Side-chain preferences of an antibody Fv against Salmonella exodeoxyribonuclease VIII

A helical glutamate was the most distinctive residue of the site on the target, exodeoxyribonuclease VIII from Salmonella enterica. In the starting complex it met both variable domains of the antibody, with a hydrophobic patch and a largely polar loop nearby. All structures and outcomes described here were computed rather than measured, so every statement about binding is a prediction.

Target sequence: MDTEKTKSLDTGTAFHCRVLEPEEFSKRFIIAPEFNRRTSAGKEEEKTFLEECARTGITVLTAEEGRKIEFMYQSVMALTECIAGEVDQ

Starting Fv: VH: QVQLVQSGAEVKKPGASVKVSCKASGYNSLEAYIHWVRQAPGQGLEWMGRIFIDLGTTKYAPRLQDRVTMTRDTSTSTVYMELSSLRSEDTAVYYCARGDRYGLDYWGQGTTVTVSS VL: DVVMTQSPLSLPVTLGQPASISCKSSQSLLTDKDKNALNWFQQRPGQSPRRLIYEASNRASGVPDRFSGSGSGTDFTLKISRVEAEDVGVYYCMQSLEKPLTFGQGTRLEIK

Folding the sequences together gives this model.
């Protein structure tokens, strides 16, 4: 997994994909839950999660990145629904 | 707010299988870790395993791993727990519960499974 | 597997009096200097369990402040400062340190 700078650029790409190509987003990206790295249960969950993601080639977004993307997506969708409602009459 | 809604009560004969569903709804339901916990009548709680809805990966309690299977349908945010080769001691209320980093935070309403001849 | 042992298993309490429930683990649940992988649940009659306490001492959202958790390592306590009628039910501790997740046997709290 690349550095924080690479993750930041990936968030922008993930957001655009979420909005424009929602079916493709679910194939390319997955949002990780928050793992408890202080327990063996949580470490095992994280390891299993990341190994499967690596095996399938899916890009992992952190829980924080996922929240940012969802917030931006819902904001766009709320604005779009407002505009569409006015046009539909 | 997360809601976990489970399928209805089941009555089964020994040797059969049962499949219980748990539909997760609410914000970010696709990222949910869903655990299954059962409670025999008048008894305590037994963890059965968990599944990550979006990824589909599972972990089962060693005591049950030969008989339990968990699956999911991401399009409906629903997980399924199937227990095979049922015995009378499998009579219990089966709960799904959402996991978080600390443990289990929200629980479904429970599904009563009765195994009797 | 981590064995969780609760005592007492039955706890009759007079309304308005304090209650205390013990939970002991077969191995330390300490994950950091002051963090423990220990949850407490309340199960009222006929209901699903409800989380009361996480990380041994943190109250979950919406849980009244008369509930408190304490302890570290292998010894934990759930306290109710003043028992109310709605507190009737079974209380469980659960460790989340390692899989399988395991619960105490439960403590049935009743009003006497």
């Amino acid at each position: 997994m690349d550095t924080e700078k690479t993750k930041s650029l990936d968030t922008g790409t993930a957001f655009h994909c979420r909005v424009l190509e929602p079916e493709e987003f679910s194939k390319r990206f997955i949002i990780a839950p928050e793992f408890n790295r202080r327990t063996s249960a949580g470490k095992e969950e994280e390891k299993t999660f990341l190994e499967e993601c690596a095996r399938t080639g899916i890009t992992v977004l952190t829980a924080e990145e996922g929240r940012k993307i969802e917030f931006m997506y819902q904001s766009v969708m709320a604005l779009t629904e407002c505009i569409a409602g006015e046009v539909d009459q | 707010q997360v809601q976990l809604v489970q399928s209805g009560a089941e009555v089964k004969k020994p040797g059969a299988s049962v499949k219980v569903s748990c539909k997760a709804s609410g914000y970010n339901s696709l990222e949910a870790y869903i655990h299954w916990v059962r409670q025999a009548p008048g008894q305590g709680l037994e963890w059965m395993g968990r599944i990550f809805i979006d990824l589909g990966t599972t972990k089962y309690a060693p005591r049950l791993q030969d008989r339990v299977t968990m699956t999911r349908d991401t399009s409906t945010s629903t997980v399924y727990m199937e227990l095979s080769s049922l015995r009378s001691e499998d009579t219990a209320v089966y709960y799904c519960a959402r996991g978080d980093r600390y443990g289990l935070d929200y629980w479904g309403q429970g599904t009563t499974v009765t195994v009797s001849s | 597997d981590v064995v969780m042992t609760q005592s007492p298993l039955s706890l009759p309490v007079t309304l308005g009096q304090p209650a205390s429930i013990s939970c002991k683990s077969s191995q330390s649940l300490l994950t950091d200097k002051d963090k423990n992988a220990l949850n407490w649940f309340q199960q009222r009659p006929g209901q699903s369990p409800r989380r009361l306490i996480y990380e041994a001492s943190n109250r979950a959202s919406g849980v009244p402040d008369r509930f408190s958790g304490s302890g570290s390592g292998t010894d934990f306590t759930l306290k109710i400062s003043r028992v109310e009628a709605e507190d009737v039910g079974v209380y469980y501790c659960m460790q989340s340190l390692e899989k399988p997740l395991t619960f105490g046997q439960g403590t049935r709290l009743e009003i006497k």

Residues are numbered sequentially along each chain, not by an antibody scheme. Binder residues are marked VH or VL, and those without a chain label, such as that glutamate, Glu45, belong to the target. Each round was built on and compared with the template, the best design up to that point.

Round 1. The predicted outcome of VL T31Y was a gain in binding. In CDR-L1, threonine had touched only Arg38, whereas tyrosine lay along Asn36, Arg38 and Thr39 and hydrogen-bonded to Asn36. Its long, polar-tipped side chain apparently suited this target loop, outweighing a lost hydrogen bond between VL Leu97 and Ser40. The change was kept.

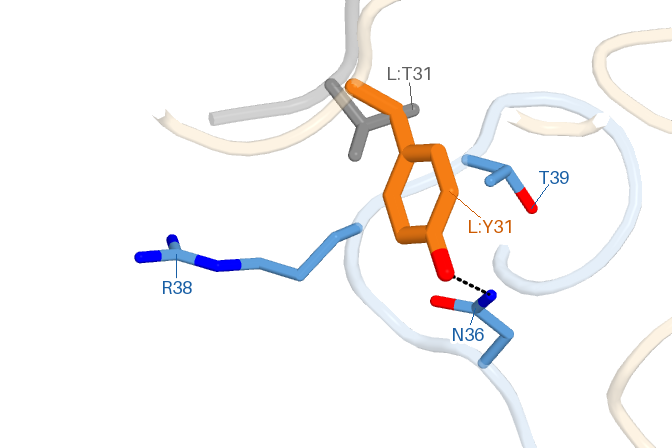
VL T31Y, with the old side chain in gray, the new one in orange and target Asn36, Arg38 and Thr39 in blue. Only one of the repeated predictions is pictured each time, with dashes for its possible hydrogen bonds; the text goes by what most predictions agree on, which may be fewer bonds.

Round 2. The variant combining VH L55F with VL Y31T/K99T was predicted to perform far worse than the template. VH Leu55 had rested on the hydrophobic patch, VL Tyr31 had covered the loop, and VL Lys99 had formed salt bridges with Glu44 and Glu45. The variant could not be placed reliably on the target, so its contacts and the share of each change remained unknown. It was discarded.

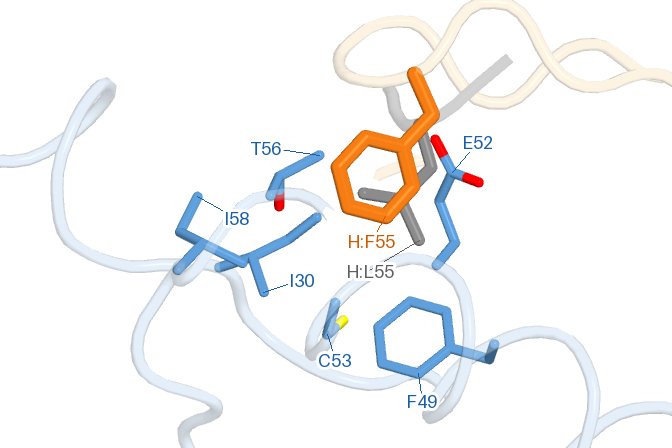
VH L55F beside target Ile30, Phe49, Glu52 and Cys53.

Round 3. Adding VH F52D/L55H/R101H was expected to make binding much weaker. In the template, VH Phe52 and VH Leu55 of CDR-H2 both lay against Phe49, while VH Arg101 of CDR-H3 paired with Glu34. No dependable model of the complex emerged, although losing hydrophobic surface and positive charge together offered a plausible explanation. The template stood.

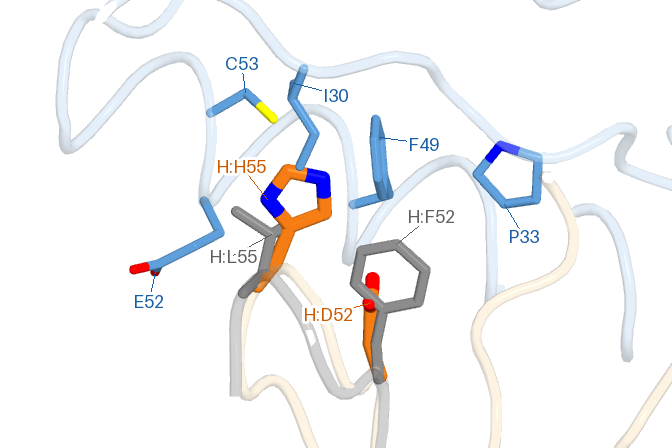
VH L55H and F52D, laid onto the earlier design's pose, with target Ile30, Pro33, Phe49, Glu52 and Cys53.

Round 4. In terms of modelled binding, VH Y33R/R50K/R101K was an improvement. In CDR-H1, VH Arg33 replaced the tyrosine's hydrogen bond to Glu45 with a salt bridge and also bonded to the Glu34 backbone. VH Lys50 bridged to Glu45 but no longer Glu44, and VH Lys101 kept the Glu34 pairing while settling against Glu34, Phe35 and Asn36. VL Lys99 lost hold of Glu45. Extra positive charge probably suited this acidic surface, but no single change could be credited. All three entered the template.

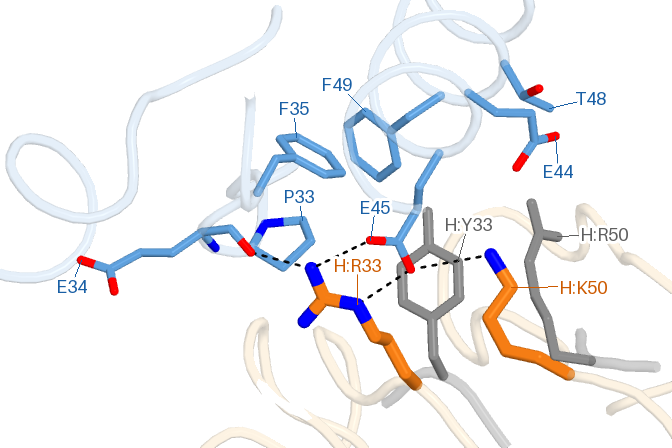
VH Y33R and R50K near target Pro33, Glu34, Glu44 and Glu45.

Round 5. According to the model, VH R33Y probably impaired recognition severely. The reversion removed the arginine that linked Glu45 to the Glu34 backbone, and the variant's position on the target was uncertain. Tyrosine had been accommodated in the starting design, so the size of the penalty may have depended on the lysines now at VH 50 and 101. VH Arg33 was retained.

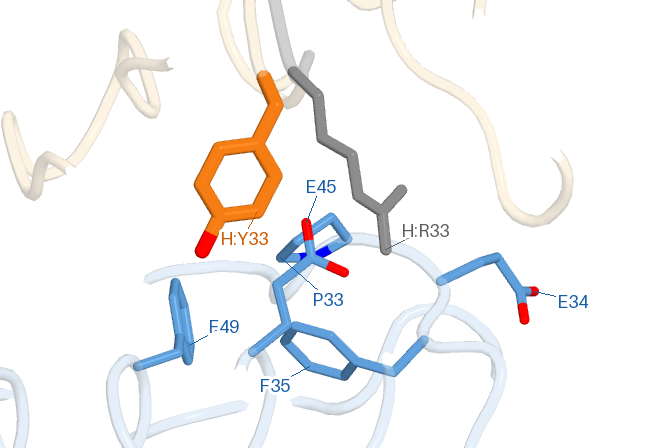
VH R33Y with target Pro33, Glu34, Phe35, Glu45 and Phe49.

Round 6. The computed result of VL A37Q was a loss of binding. This CDR-L1 alanine had only grazed Thr39, and glutamine made fuller contact. However, the backbone hydrogen bond between VL Leu97 and Ser40 disappeared, as did the contact of VH Glu31 with target Ile31, suggesting that the added bulk shifted the fit. Alanine stayed.

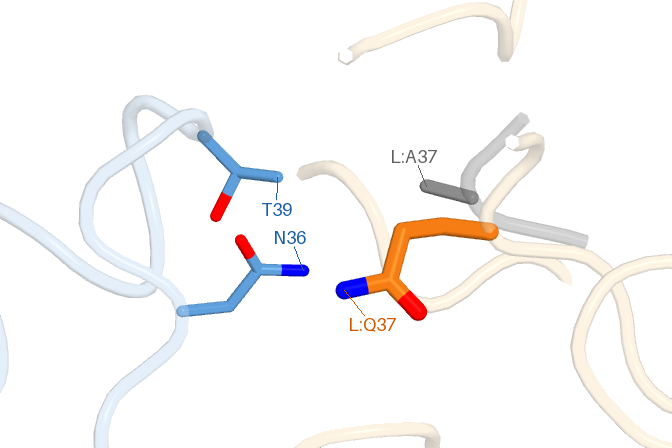
VL A37Q beside target Asn36 and Thr39.

Round 7. The VH K50R variant was predicted to outperform the template. Lysine at this CDR-H2 position had paired with Glu45 alone, whereas the restored arginine bridged Glu44 and Glu45, presumably because its broad guanidinium group could span neighbouring carboxylates. VL Lys99 also recovered its salt bridge to Glu45, and VH Phe52 reached Phe35. This variant became the template.

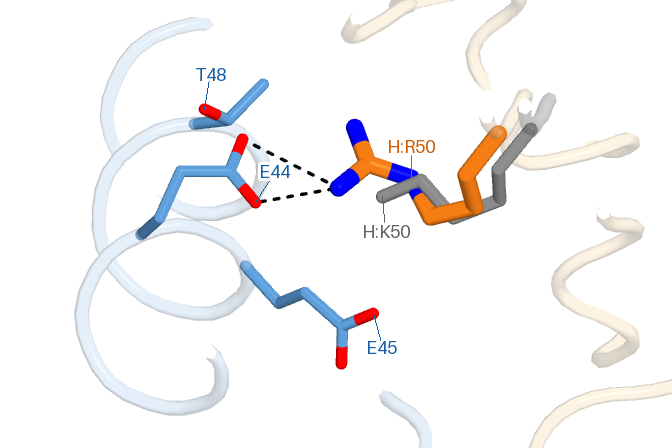
VH K50R with target Glu44, Glu45 and Thr48.

Round 8. Introducing VH L55F/K101R was expected to weaken binding. Phenylalanine met the same residues as leucine (Ile30, Phe49, Glu52 and Cys53), so its bulk brought no new partner. Arginine preserved the salt bridge to Glu34 but gave up contact with Phe35 and Asn36. Either change could have been responsible, and neither was kept.

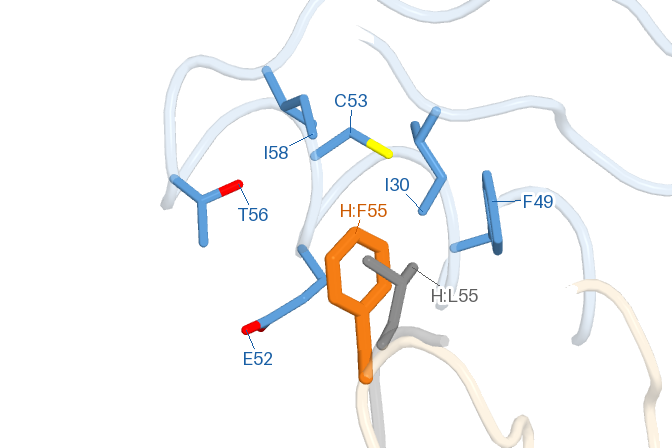
VH L55F among target Ile30, Phe49, Glu52 and Cys53.

Round 9. For predicted binding, VH F52L was a step backward. The phenylalanine ring had lain against Phe35, Glu45 and Phe49, but leucine reached only Phe49, and both VH Arg50 and VL Lys99 lost their salt bridges to Glu44. Hydrophobicity alone seemed insufficient between the target's aromatic rings. The template was unchanged.

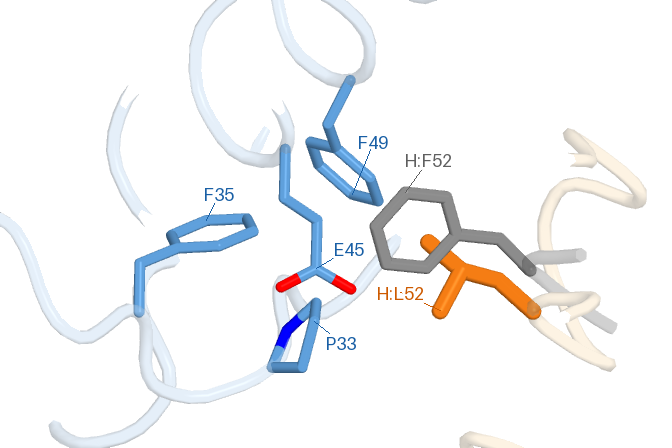
VH F52L near target Pro33, Phe35, Glu45 and Phe49.

Round 10. In the model, VH E31Y/D54M probably enhanced recognition. Tyrosine in CDR-H1 covered target Ile30 as well as Ile31, where glutamate had touched only the latter. Methionine in CDR-H2 contacted Ile30, as aspartate had. Replacing carboxylates beside these isoleucines plausibly made the surface easier to bury, although the separate contributions were not resolved. Both changes were carried forward.

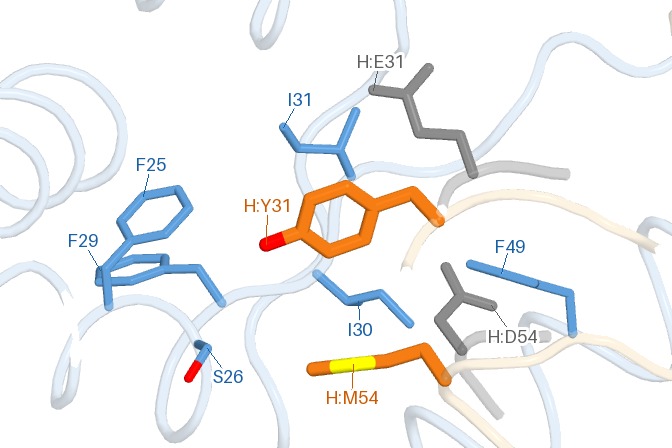
VH E31Y and D54M with target Phe25, Ser26, Phe29, Ile30, Ile31 and Phe49.

Round 11. The predicted outcome of VH Y27D was no real difference in binding. The CDR-H1 tyrosine had leaned on Glu70 and hydrogen-bonded to it, whereas aspartate made no lasting contact with the target. That interaction therefore appeared dispensable, though the template kept its tyrosine.

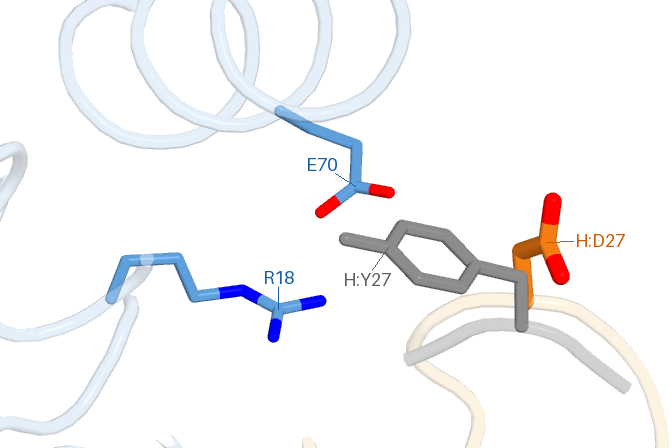
VH Y27D beside target Arg18 and Glu70.

Round 12. The VH F52D variant fared worse than the template in the calculations. Aspartate scarcely reached Phe49 and lost the ring's contacts with Phe35 and Glu45, both of which VH Arg33 now lay against. A short, negative side chain was presumably ill suited to a recess lined by aromatic rings and a glutamate. The change was dropped.

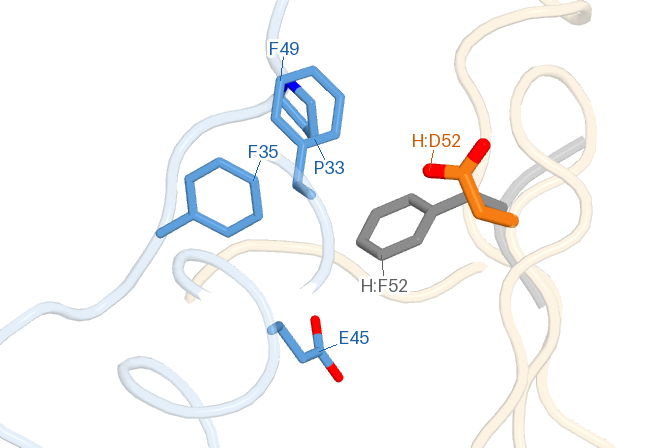
VH F52D with target Pro33, Phe35, Glu45 and Phe49.

Round 13. Adding VH F52R together with VL S96H was expected to make binding weaker. Arginine kept contact with Phe49, formed a salt bridge with Glu45 and hydrogen-bonded to Thr48 and the Glu45 backbone, but left Phe35. In CDR-L3, histidine only brushed the target, much as serine had. Contacts elsewhere with Ala41, Glu44 and Thr48 were lost. The new polar bonds may not have repaid the lost packing, but the effects of the two changes could not be separated. Neither was adopted.

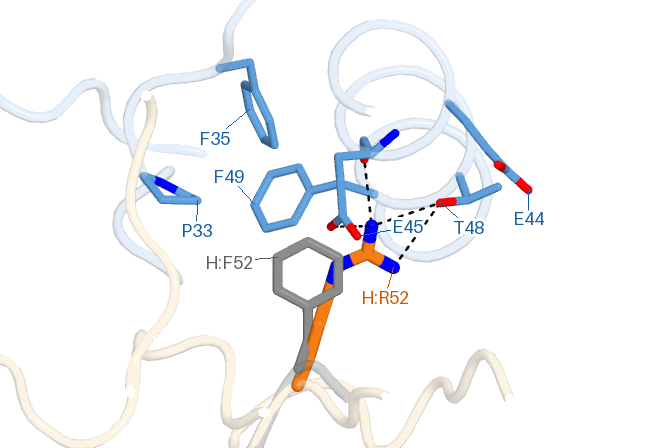
VH F52R near target Phe35, Glu45, Thr48 and Phe49.

Round 14. In terms of computed binding, VL L97V was neither a gain nor a loss. Like leucine, valine touched Thr39 and made main-chain hydrogen bonds with Ser40 and Ala41, which probably explained the tolerance, since such bonds need no particular side chain. VL Tyr31 lost its hydrogen bond to Asn36 without evident cost. Leucine remained in the template.

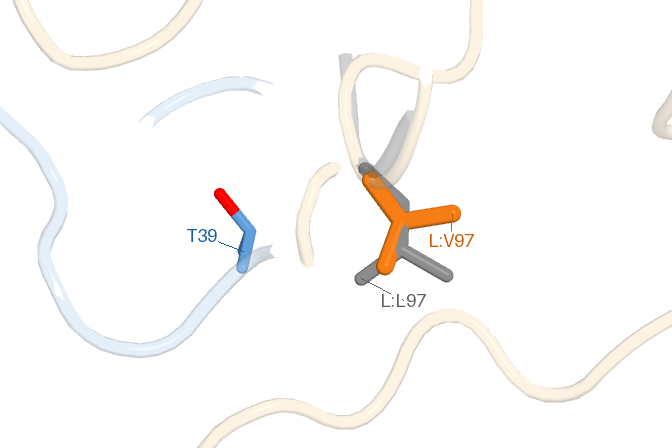
VL L97V beside target Thr39.

Round 15. The model indicated that VL K99D probably impaired recognition greatly. The CDR-L3 lysine had bridged Glu44 and Glu45 and rested on Ala41, whereas aspartate merely skimmed Ala41. VH Arg50 also lost its salt bridge to Glu44, and VH Lys59 its contact there. Repulsion between carboxylates likely unsettled the surrounding charged network. The change was rejected.

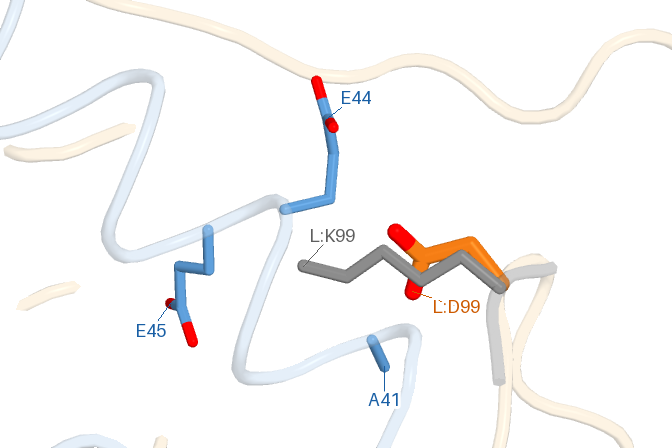
VL K99D with target Ala41, Glu44 and Glu45.

The best design overall was the template established in round 10, which carried VH E31Y/Y33R/D54M/R101K and VL T31Y. It was predicted to bind far better than the starting Fv, and its interface was modelled with confidence.

Final Fv: VH: QVQLVQSGAEVKKPGASVKVSCKASGYNSLYARIHWVRQAPGQGLEWMGRIFIMLGTTKYAPRLQDRVTMTRDTSTSTVYMELSSLRSEDTAVYYCARGDKYGLDYWGQGTTVTVSS VL: DVVMTQSPLSLPVTLGQPASISCKSSQSLLYDKDKNALNWFQQRPGQSPRRLIYEASNRASGVPDRFSGSGSGTDFTLKISRVEAEDVGVYYCMQSLEKPLTFGQGTRLEIK

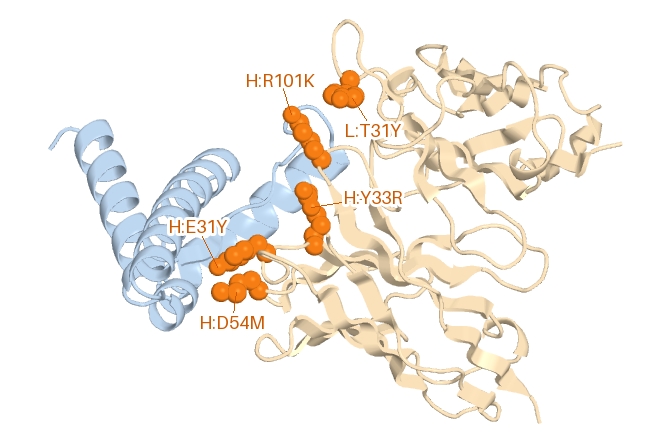
The whole final complex, with the target in pale blue, the binder in pale orange and side chains that differ from the start as orange spheres.

Taken together, the predictions favored positive charge around target Glu44 and Glu45, supplied by arginines at VH 33 and VH 50 and lysine at VL 99. On the hydrophobic patch they favored phenylalanine at VH 52, between Phe35 and Phe49, and the pair of VH Tyr31 and VH Met54 beside Ile30. Leucine at VH 55 and lysine at VH 101 belonged to the preferred combination, although neither position was varied alone. Along the target loop, the models preferred tyrosine at VL 31 and a small residue at VL 37, with either leucine or valine at VL 97 presenting its backbone to Ser40 and Ala41. They disfavored giving up the ring at VH 52 or adding bulk at VL 37 and, most strongly among single changes, returning VH 33 to tyrosine or placing an acid at VL 99.